Side-chain replacements in a nanobody designed against the RRM domain of mouse G-rich sequence factor 1

Target sequence: GVVRLRGLPYSCNEKDIVDFFAGLNIVDITFVMDYRGRRKTGEAYVQFEEPEMANQALLKHREEIGNRYIEIFPSRR

Starting nanobody (VHH) sequence: QLQLVESGGGLVQAGGSMRLSCAASRNISSDLIGWHRQAPGKQRELVAKILITSIRYADSVKGRFTISRDNTKNTVYLQMNSLKVEDTAVYYCAAVDFELEEEYWGQGTQVTVSS

Predicted starting complex, target first:
């Protein structure tokens, strides 16, 4: 189960994502980089161990990291 | 397009109960549906949300409020028990359409809890 995050602070790191999804088992985190691979765009893909964990992650839509509301969408990859 | 219409608000005594309804213009069984509230002079805050069978409540309402859904009526409910004056607010229903990546809001229903 994979979700796409949007609206992340550019300073957001993997620990921030892990903390945000505390209690959900993350298999992979991929930050979306700009066209040249130099800067984070504020999006990331997060793969969870089980599909139900992705549904729980979707439930956190519009919760905050720092002072930013994070949008969470299903991903088809 | 998704239209959401809240109903069921009004005046209630502290300690009382009230049920809010949110009627949707289409099937919402796959959408993230939530109740939010905004008291005068305060920021809008989450009250409860539901996705499929998964539910999350704000700490301030846990054990007192229950969100539920009737998919045959395209309606989401908020049962509010043990109401406090602090629960006074305009209550809004909101839906996230994950396919369109759009958010829809109702116009709100006033809940006033008197001591």
């Amino acid at each position: 189960g994979v979700v796409r995050l949007r609206g992340l602070p550019y300073s957001c790191n993997e620990k921030d994502i892990v903390d945000f999804f505390a209690g959900l088992n993350i298999v992979d985190i991929t930050f979306v980089m700009d066209y040249r691979g130099r800067r984070k765009t504020g999006e990331a893909y997060v793969q969870f161990e089980e599909p139900e964990m992705a549904n729980q992650a979707l439930l956190k839509h519009r919760e905050e990291i720092g002072n930013r509301y994070i949008e969470i969408f299903p991903s088809r990859r | 397009q998704l239209q959401l219409v809240e109903s069921g608000g009004g005046l209630v005594q502290a300690g009382g109960s009230m049920r809010l309804s949110c009627a949707a213009s289409r099937n919402i069984s796959s959408d993230l549906i939530g109740w939010h509230r905004q008291a005068p002079g305060k920021q809008r805050e989450l009250v409860a949300k539901i996705l499929i069978t998964s539910i999350r409540y704000a700490d301030s309402v846990k054990g007192r409020f229950t969100i539920s859904r009737d998919n045959t009526k395209n309606t989401v409910y908020l049962q509010m028990n043990s109401l406090k004056v602090e629960d006074t607010a305009v209550y809004y229903c909101a839906a996230v359409d994950f396919e369109l990546e759009e958010e829809y809001w109702g116009q709100g229903t006033q809940v006033t809890v008197s001591s």

The site on the target, an RNA recognition motif (RRM) of G-rich sequence factor 1, comprised the helical residues E52, N55, Q56, L58 and L59, the loop residue H61, and the strand residues R4, R6, R62, I72, F73 and P74. Numbering is sequential along each chain and follows no antibody scheme, and all replacements were made in the binder. Structures and binding changes alike were computed, and none was measured in the laboratory. Each mutant was compared with the best design then available, called the parent sequence.

The F98P mutant was built from the starting sequence and was predicted to be much the weaker binder. In CDR3, F98 had rested against target L58, F73 and P74, a nonpolar patch well suited to an aromatic ring. Proline has little reach and constrains the backbone, and either property may explain why the mutant could not be placed reliably on the target.

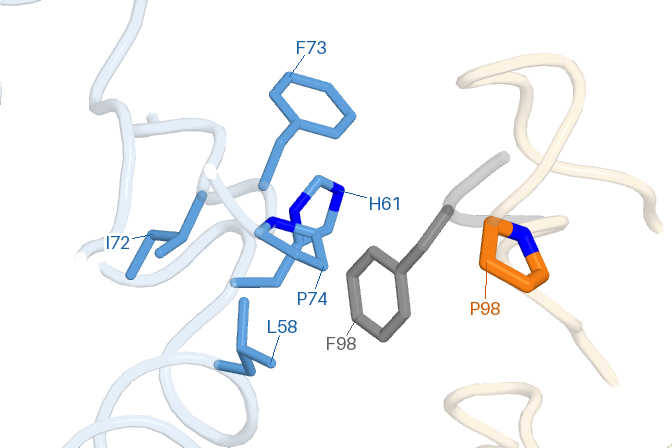
F98P laid onto the parent's pose, with the old side chain in gray, the new one in orange, and target L58, H61, I72, F73 and P74 in blue. In every panel, a dashed line is a polar contact in that particular model; some don't hold up in repeat predictions, and the text doesn't count them.

For F98R, the computed verdict was a large loss. Arginine is long enough to reach the same patch but would bring a charge among nonpolar groups, and no dependable complex emerged. Both replacements of F98 thus pointed to a need for hydrophobic bulk there.

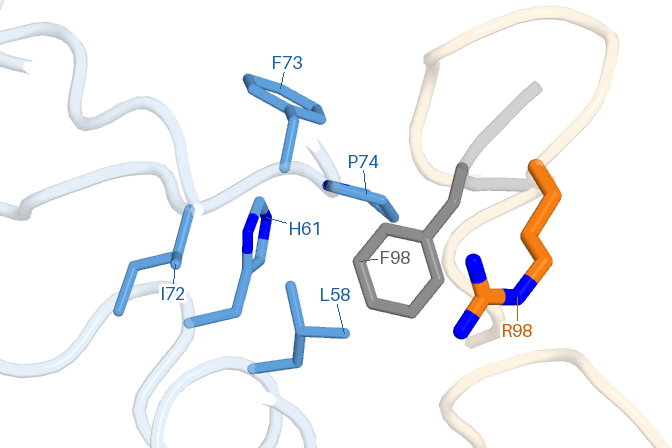
F98R laid onto the parent's pose beside target L58, H61, I72, F73 and P74.

One would expect the I52T, E101V mutant to bind more weakly than the parent sequence. I52 in CDR2 had only grazed target N55, whereas E101 in CDR3 had formed salt bridges with target R4 and R6 and lain against F73. Loss of that charge pairing was a plausible cause, but the mutant's pose was uncertain and the replacements were not separated.

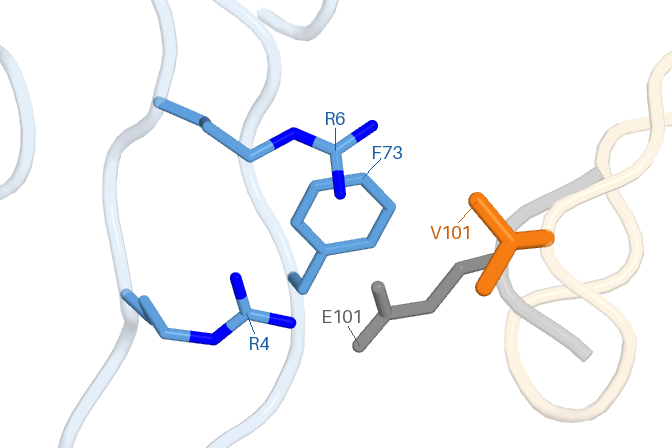
E101V with target R4, R6 and F73.

Applied to the parent sequence, S54T was predicted to be about neutral and was not kept. This CDR2 position gave up hydrogen bonds to target E52 and Q56, while the threonine and binder L51 both came to pack against target L59. The new nonpolar contact may have offset the polar loss.

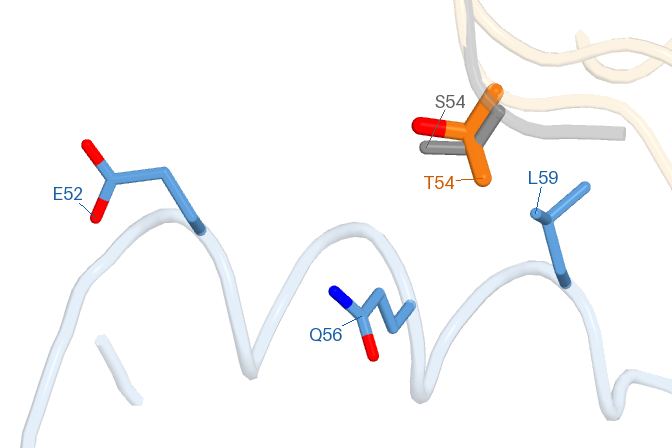
S54T with target E52, Q56 and L59.

In the modelled complex, the E101Y mutant bound less favorably than the parent sequence. Tyrosine might in principle stack on target F73, but it cannot offer R4 and R6 the negative charge of glutamate. No convincing binding mode was found.

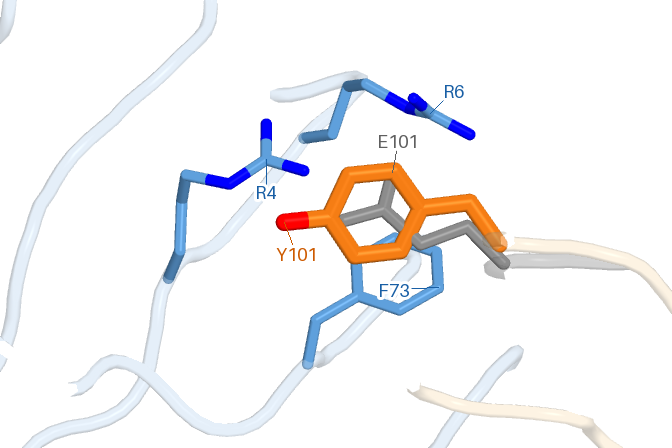
E101Y with target R4, R6 and F73.

The S54T, I55T mutant was predicted to be neither a stronger nor a weaker binder, and the parent sequence stood. T54 again exchanged the serine's hydrogen bonds for contact with target L59, joined by binder L51. Position 55 in CDR2 merely brushed L59 as either isoleucine or threonine, which probably explains why added polarity was tolerated there.

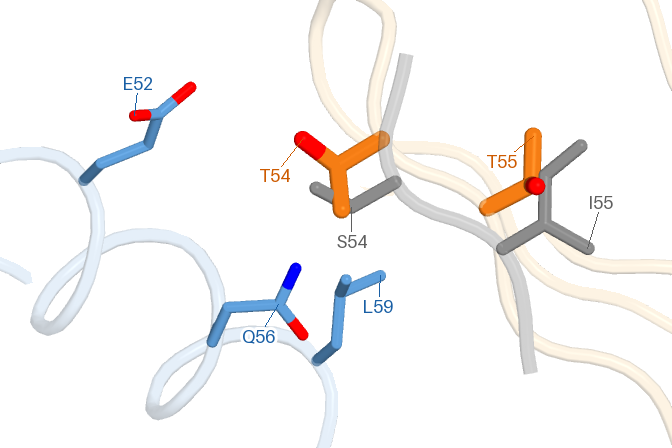
S54T and I55T with target E52, Q56 and L59.

Evaluation of L32G with L51W gave a large predicted loss. L32 in CDR1 had packed against target L59 and H61, and L51 in CDR2 against target L58. Glycine removes a hydrophobic side chain and tryptophan demands more room, but without a reliable pose or separate mutants neither could be blamed alone.

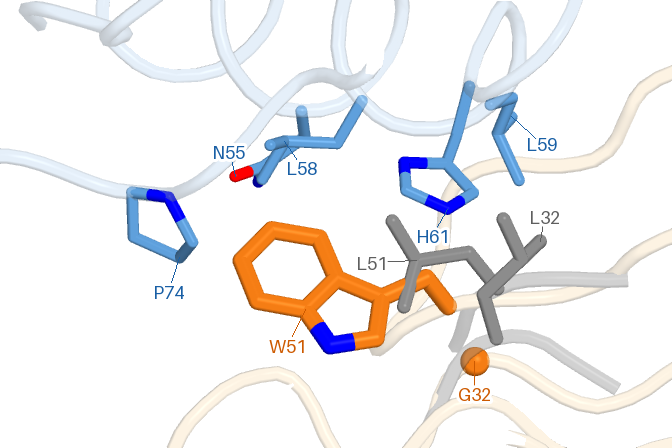
L32G and L51W with target N55, L58, L59, H61 and P74.

The K49F, E101L mutant would be expected to bind far more weakly than the parent sequence. K49 in CDR2 had lain against target L59, donated a hydrogen bond to its backbone and formed a salt bridge with target E63. Phenylalanine can make neither polar interaction, and leucine at 101 cannot pair with target R4 and R6. The mutant had no well-defined placement.

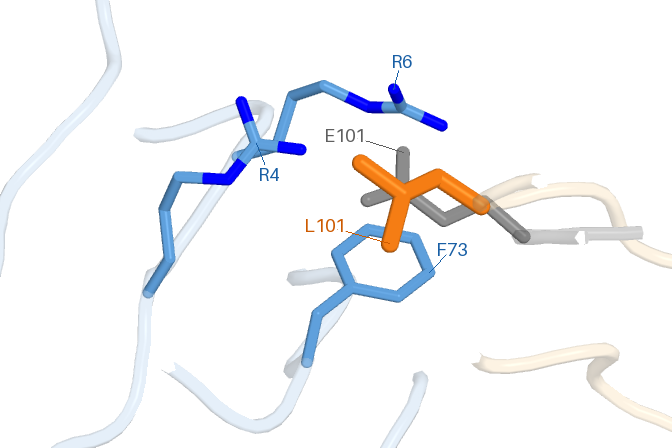
E101L with target R4, R6 and F73.

Introduced alone, E101Q disfavored binding in the prediction. Glutamine keeps nearly the shape of glutamate and can still form hydrogen bonds, yet the pose became uncertain. This comparison suggested that the negative charge itself mattered opposite target R4 and R6.

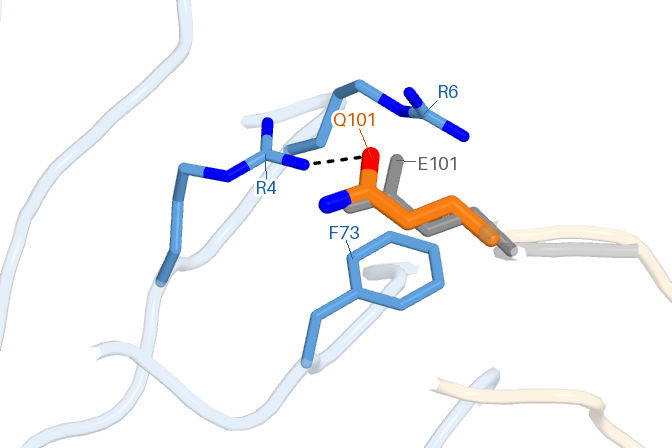
E101Q with target R4, R6 and F73.

In the calculations, the V96Y, E101S mutant bound far less favorably than the parent sequence. V96 in CDR3 had sat against target H61, where a tyrosine may be too large, and serine at 101 lacks the charge and length to bridge to the target arginines. The complex was too uncertain to show what each replacement contributed.

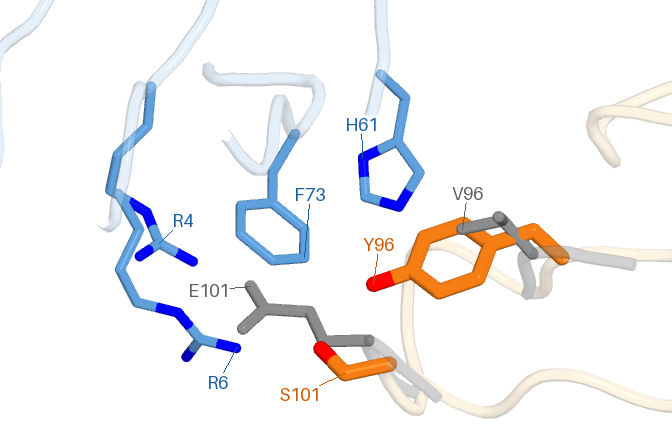
V96Y and E101S with target R4, R6, H61 and F73.

The L32I, I50N mutant was predicted to be a much weaker binder than the parent sequence. Isoleucine branches closer to the backbone than leucine, which could disturb the fit of position 32 against target L59 and H61. I50 in CDR2 had scarcely reached L59, so a polar residue there may have acted through the nanobody's own packing. No trustworthy pose was obtained, and the earlier contacts did not account for so large a loss.

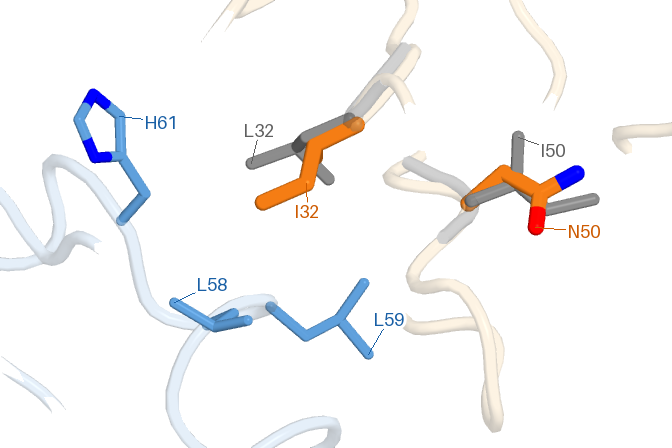
L32I and I50N laid onto the parent's pose beside target L58, L59 and H61.

For E101L alone, the computed verdict was a loss. Leucine might suit target F73, but it forfeits the salt bridges to R4 and R6, and the binding mode was left unresolved. The loss was smaller than with K49F and E101L together, implying that K49F had added a cost of its own.

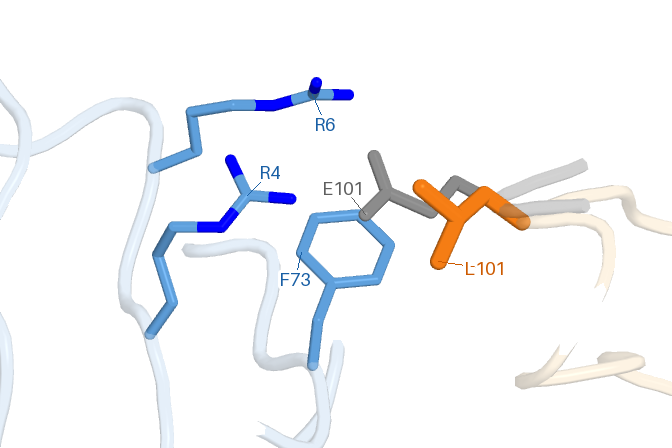
E101L with target R4, R6 and F73.

One would expect the S54A, R56Y mutant to bind more tightly, and it became the new parent sequence. A54 packed against target L59 in place of the serine's hydrogen bonds to E52 and Q56. R56 in CDR2 had rested on target L59 and paired with E63, but had also sat close to the positive charge of target K60, whereas Y56 only skimmed L59. Relief of that repulsion, a better nonpolar fit at 54, or both may have outweighed the lost contacts.

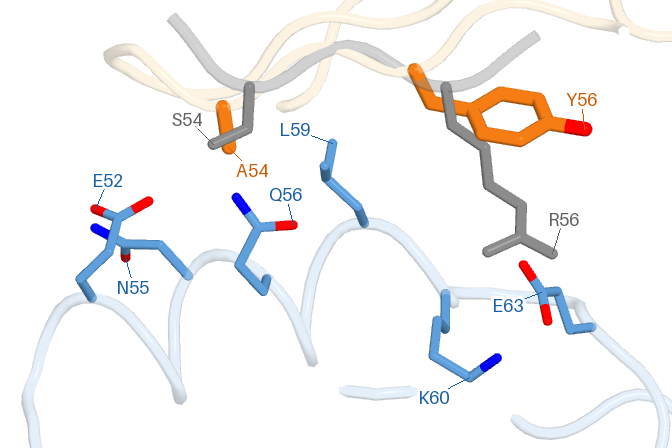
S54A and R56Y with target E52, N55, Q56, L59, K60 and E63.

Applied to the new parent sequence, I52T with E101W was predicted to disfavor binding strongly. Tryptophan removed the charge facing target R4 and R6 and added considerable bulk, while threonine made position 52 smaller and more polar. The mutant could not be positioned with confidence. The loss fitted the other results at 101, although I52T may have contributed.

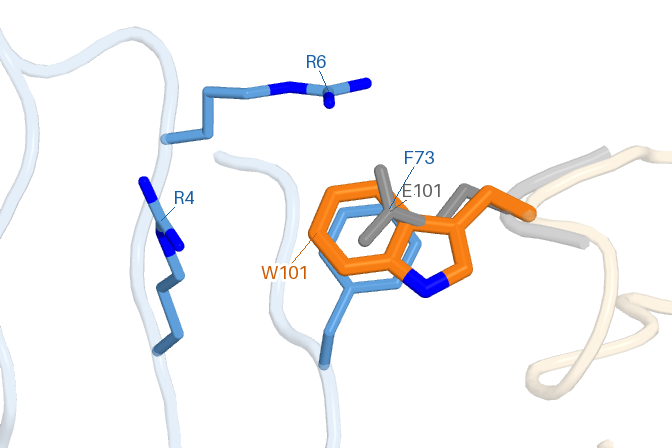
E101W with target R4, R6 and F73.

In the modelled complex, the L51Y mutant bound far more favorably and was carried forward as the parent sequence. Tyrosine kept the leucine's contact with target L58 and extended it to N55. Alongside it, binder I52 now packed against N55, and binder T53 gained a hydrogen bond to target E52. The flat ring appeared to cover more of the helix and to help seat the neighboring CDR2 residues.

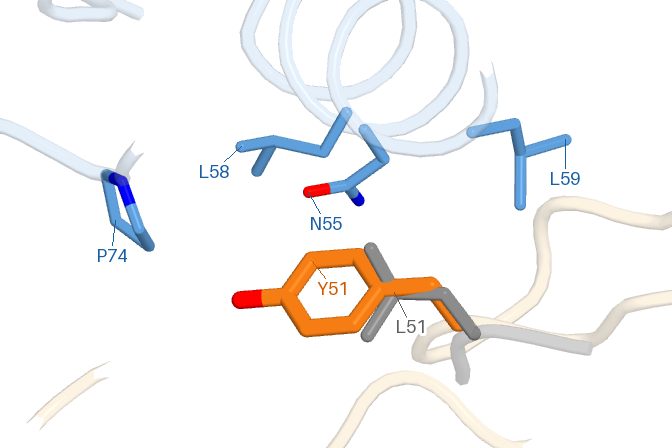
L51Y with target N55, L58, L59 and P74.

The Y56A mutant was built from this parent sequence and was predicted to bind about equally well, so Y56 was retained. Both side chains had only marginal contact with target L59. The ring therefore seemed dispensable, and the earlier gain from S54A with R56Y more likely came from A54, the removal of arginine, or both.

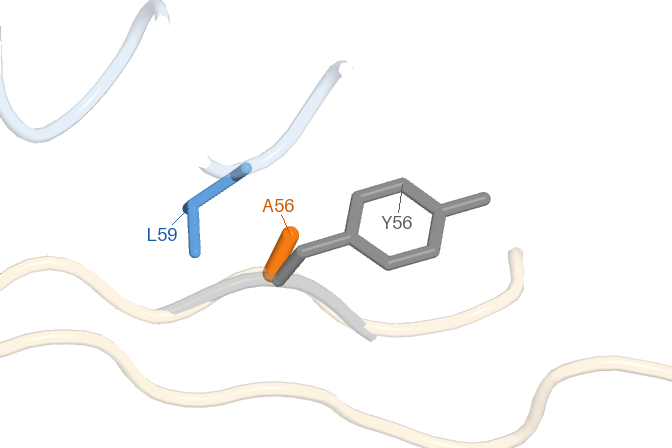
Y56A with target L59.

Evaluation of Y51I gave a predicted loss. Isoleucine stayed against target L58 and picked up L59, but no longer packed against N55. With both leucine and isoleucine falling short of tyrosine, reach toward N55 appeared to count for more than hydrophobicity alone.

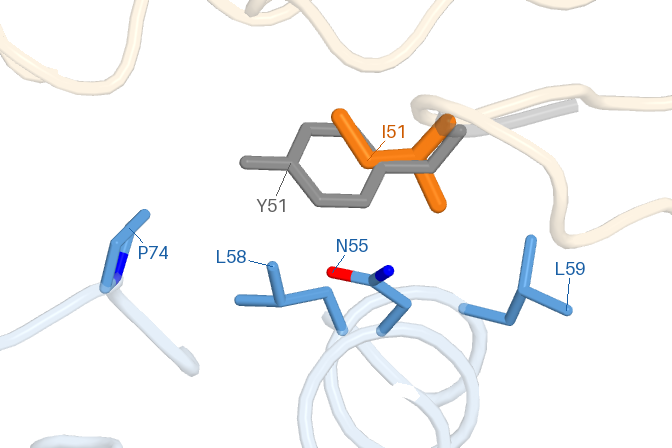
Y51I with target N55, L58, L59 and P74.

The I55L mutant would be expected to bind about as tightly as the parent sequence, and it was not adopted. Either isomer lightly touched target Q56 and L59, consistent with a tolerant position at the edge of the interface.

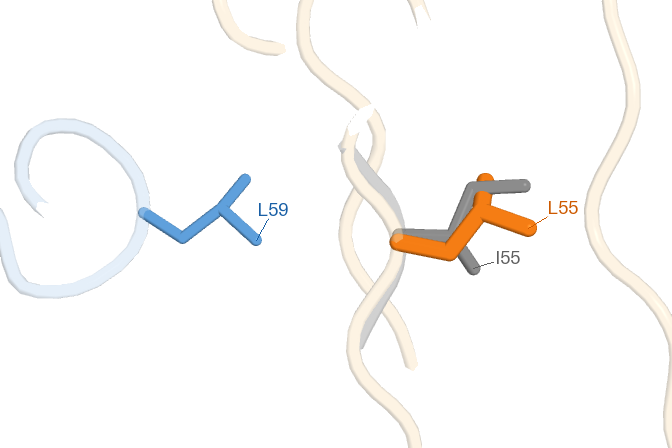
I55L with target L59.

The best design overall carried L51Y, S54A and R56Y. It was predicted to bind far better than the starting design, with moderate confidence in the modelled interface.

Final nanobody sequence: QLQLVESGGGLVQAGGSMRLSCAASRNISSDLIGWHRQAPGKQRELVAKIYITAIYYADSVKGRFTISRDNTKNTVYLQMNSLKVEDTAVYYCAAVDFELEEEYWGQGTQVTVSS

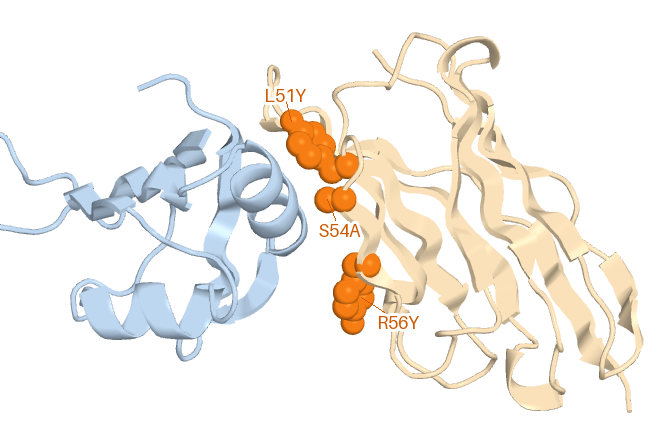
The whole final complex, with the target in pale blue, the binder in pale orange, and the side chains introduced by L51Y, S54A and R56Y as orange spheres.

Taken together, the predictions favored a binder that met both the strands and the helical face of this target. In CDR3 they favored an aromatic F98 on target L58, H61, F73 and P74, and an acidic E101 opposite target R4 and R6. Binder E103 also paired with target R62 but was never varied. In CDR2 they favored tyrosine at 51 across target N55 and L58, supported by binder I52 and T53, and a small A54 combined with an uncharged residue at 56. Binder L32 and K49 on target L59, and V96 on target H61, seemed best retained, although each was changed only in a double mutant. Positions 55 and 56 allowed some variation. The predictions argued against removing the charge at 101, putting proline or arginine at 98, or returning to a branched aliphatic side chain at 51.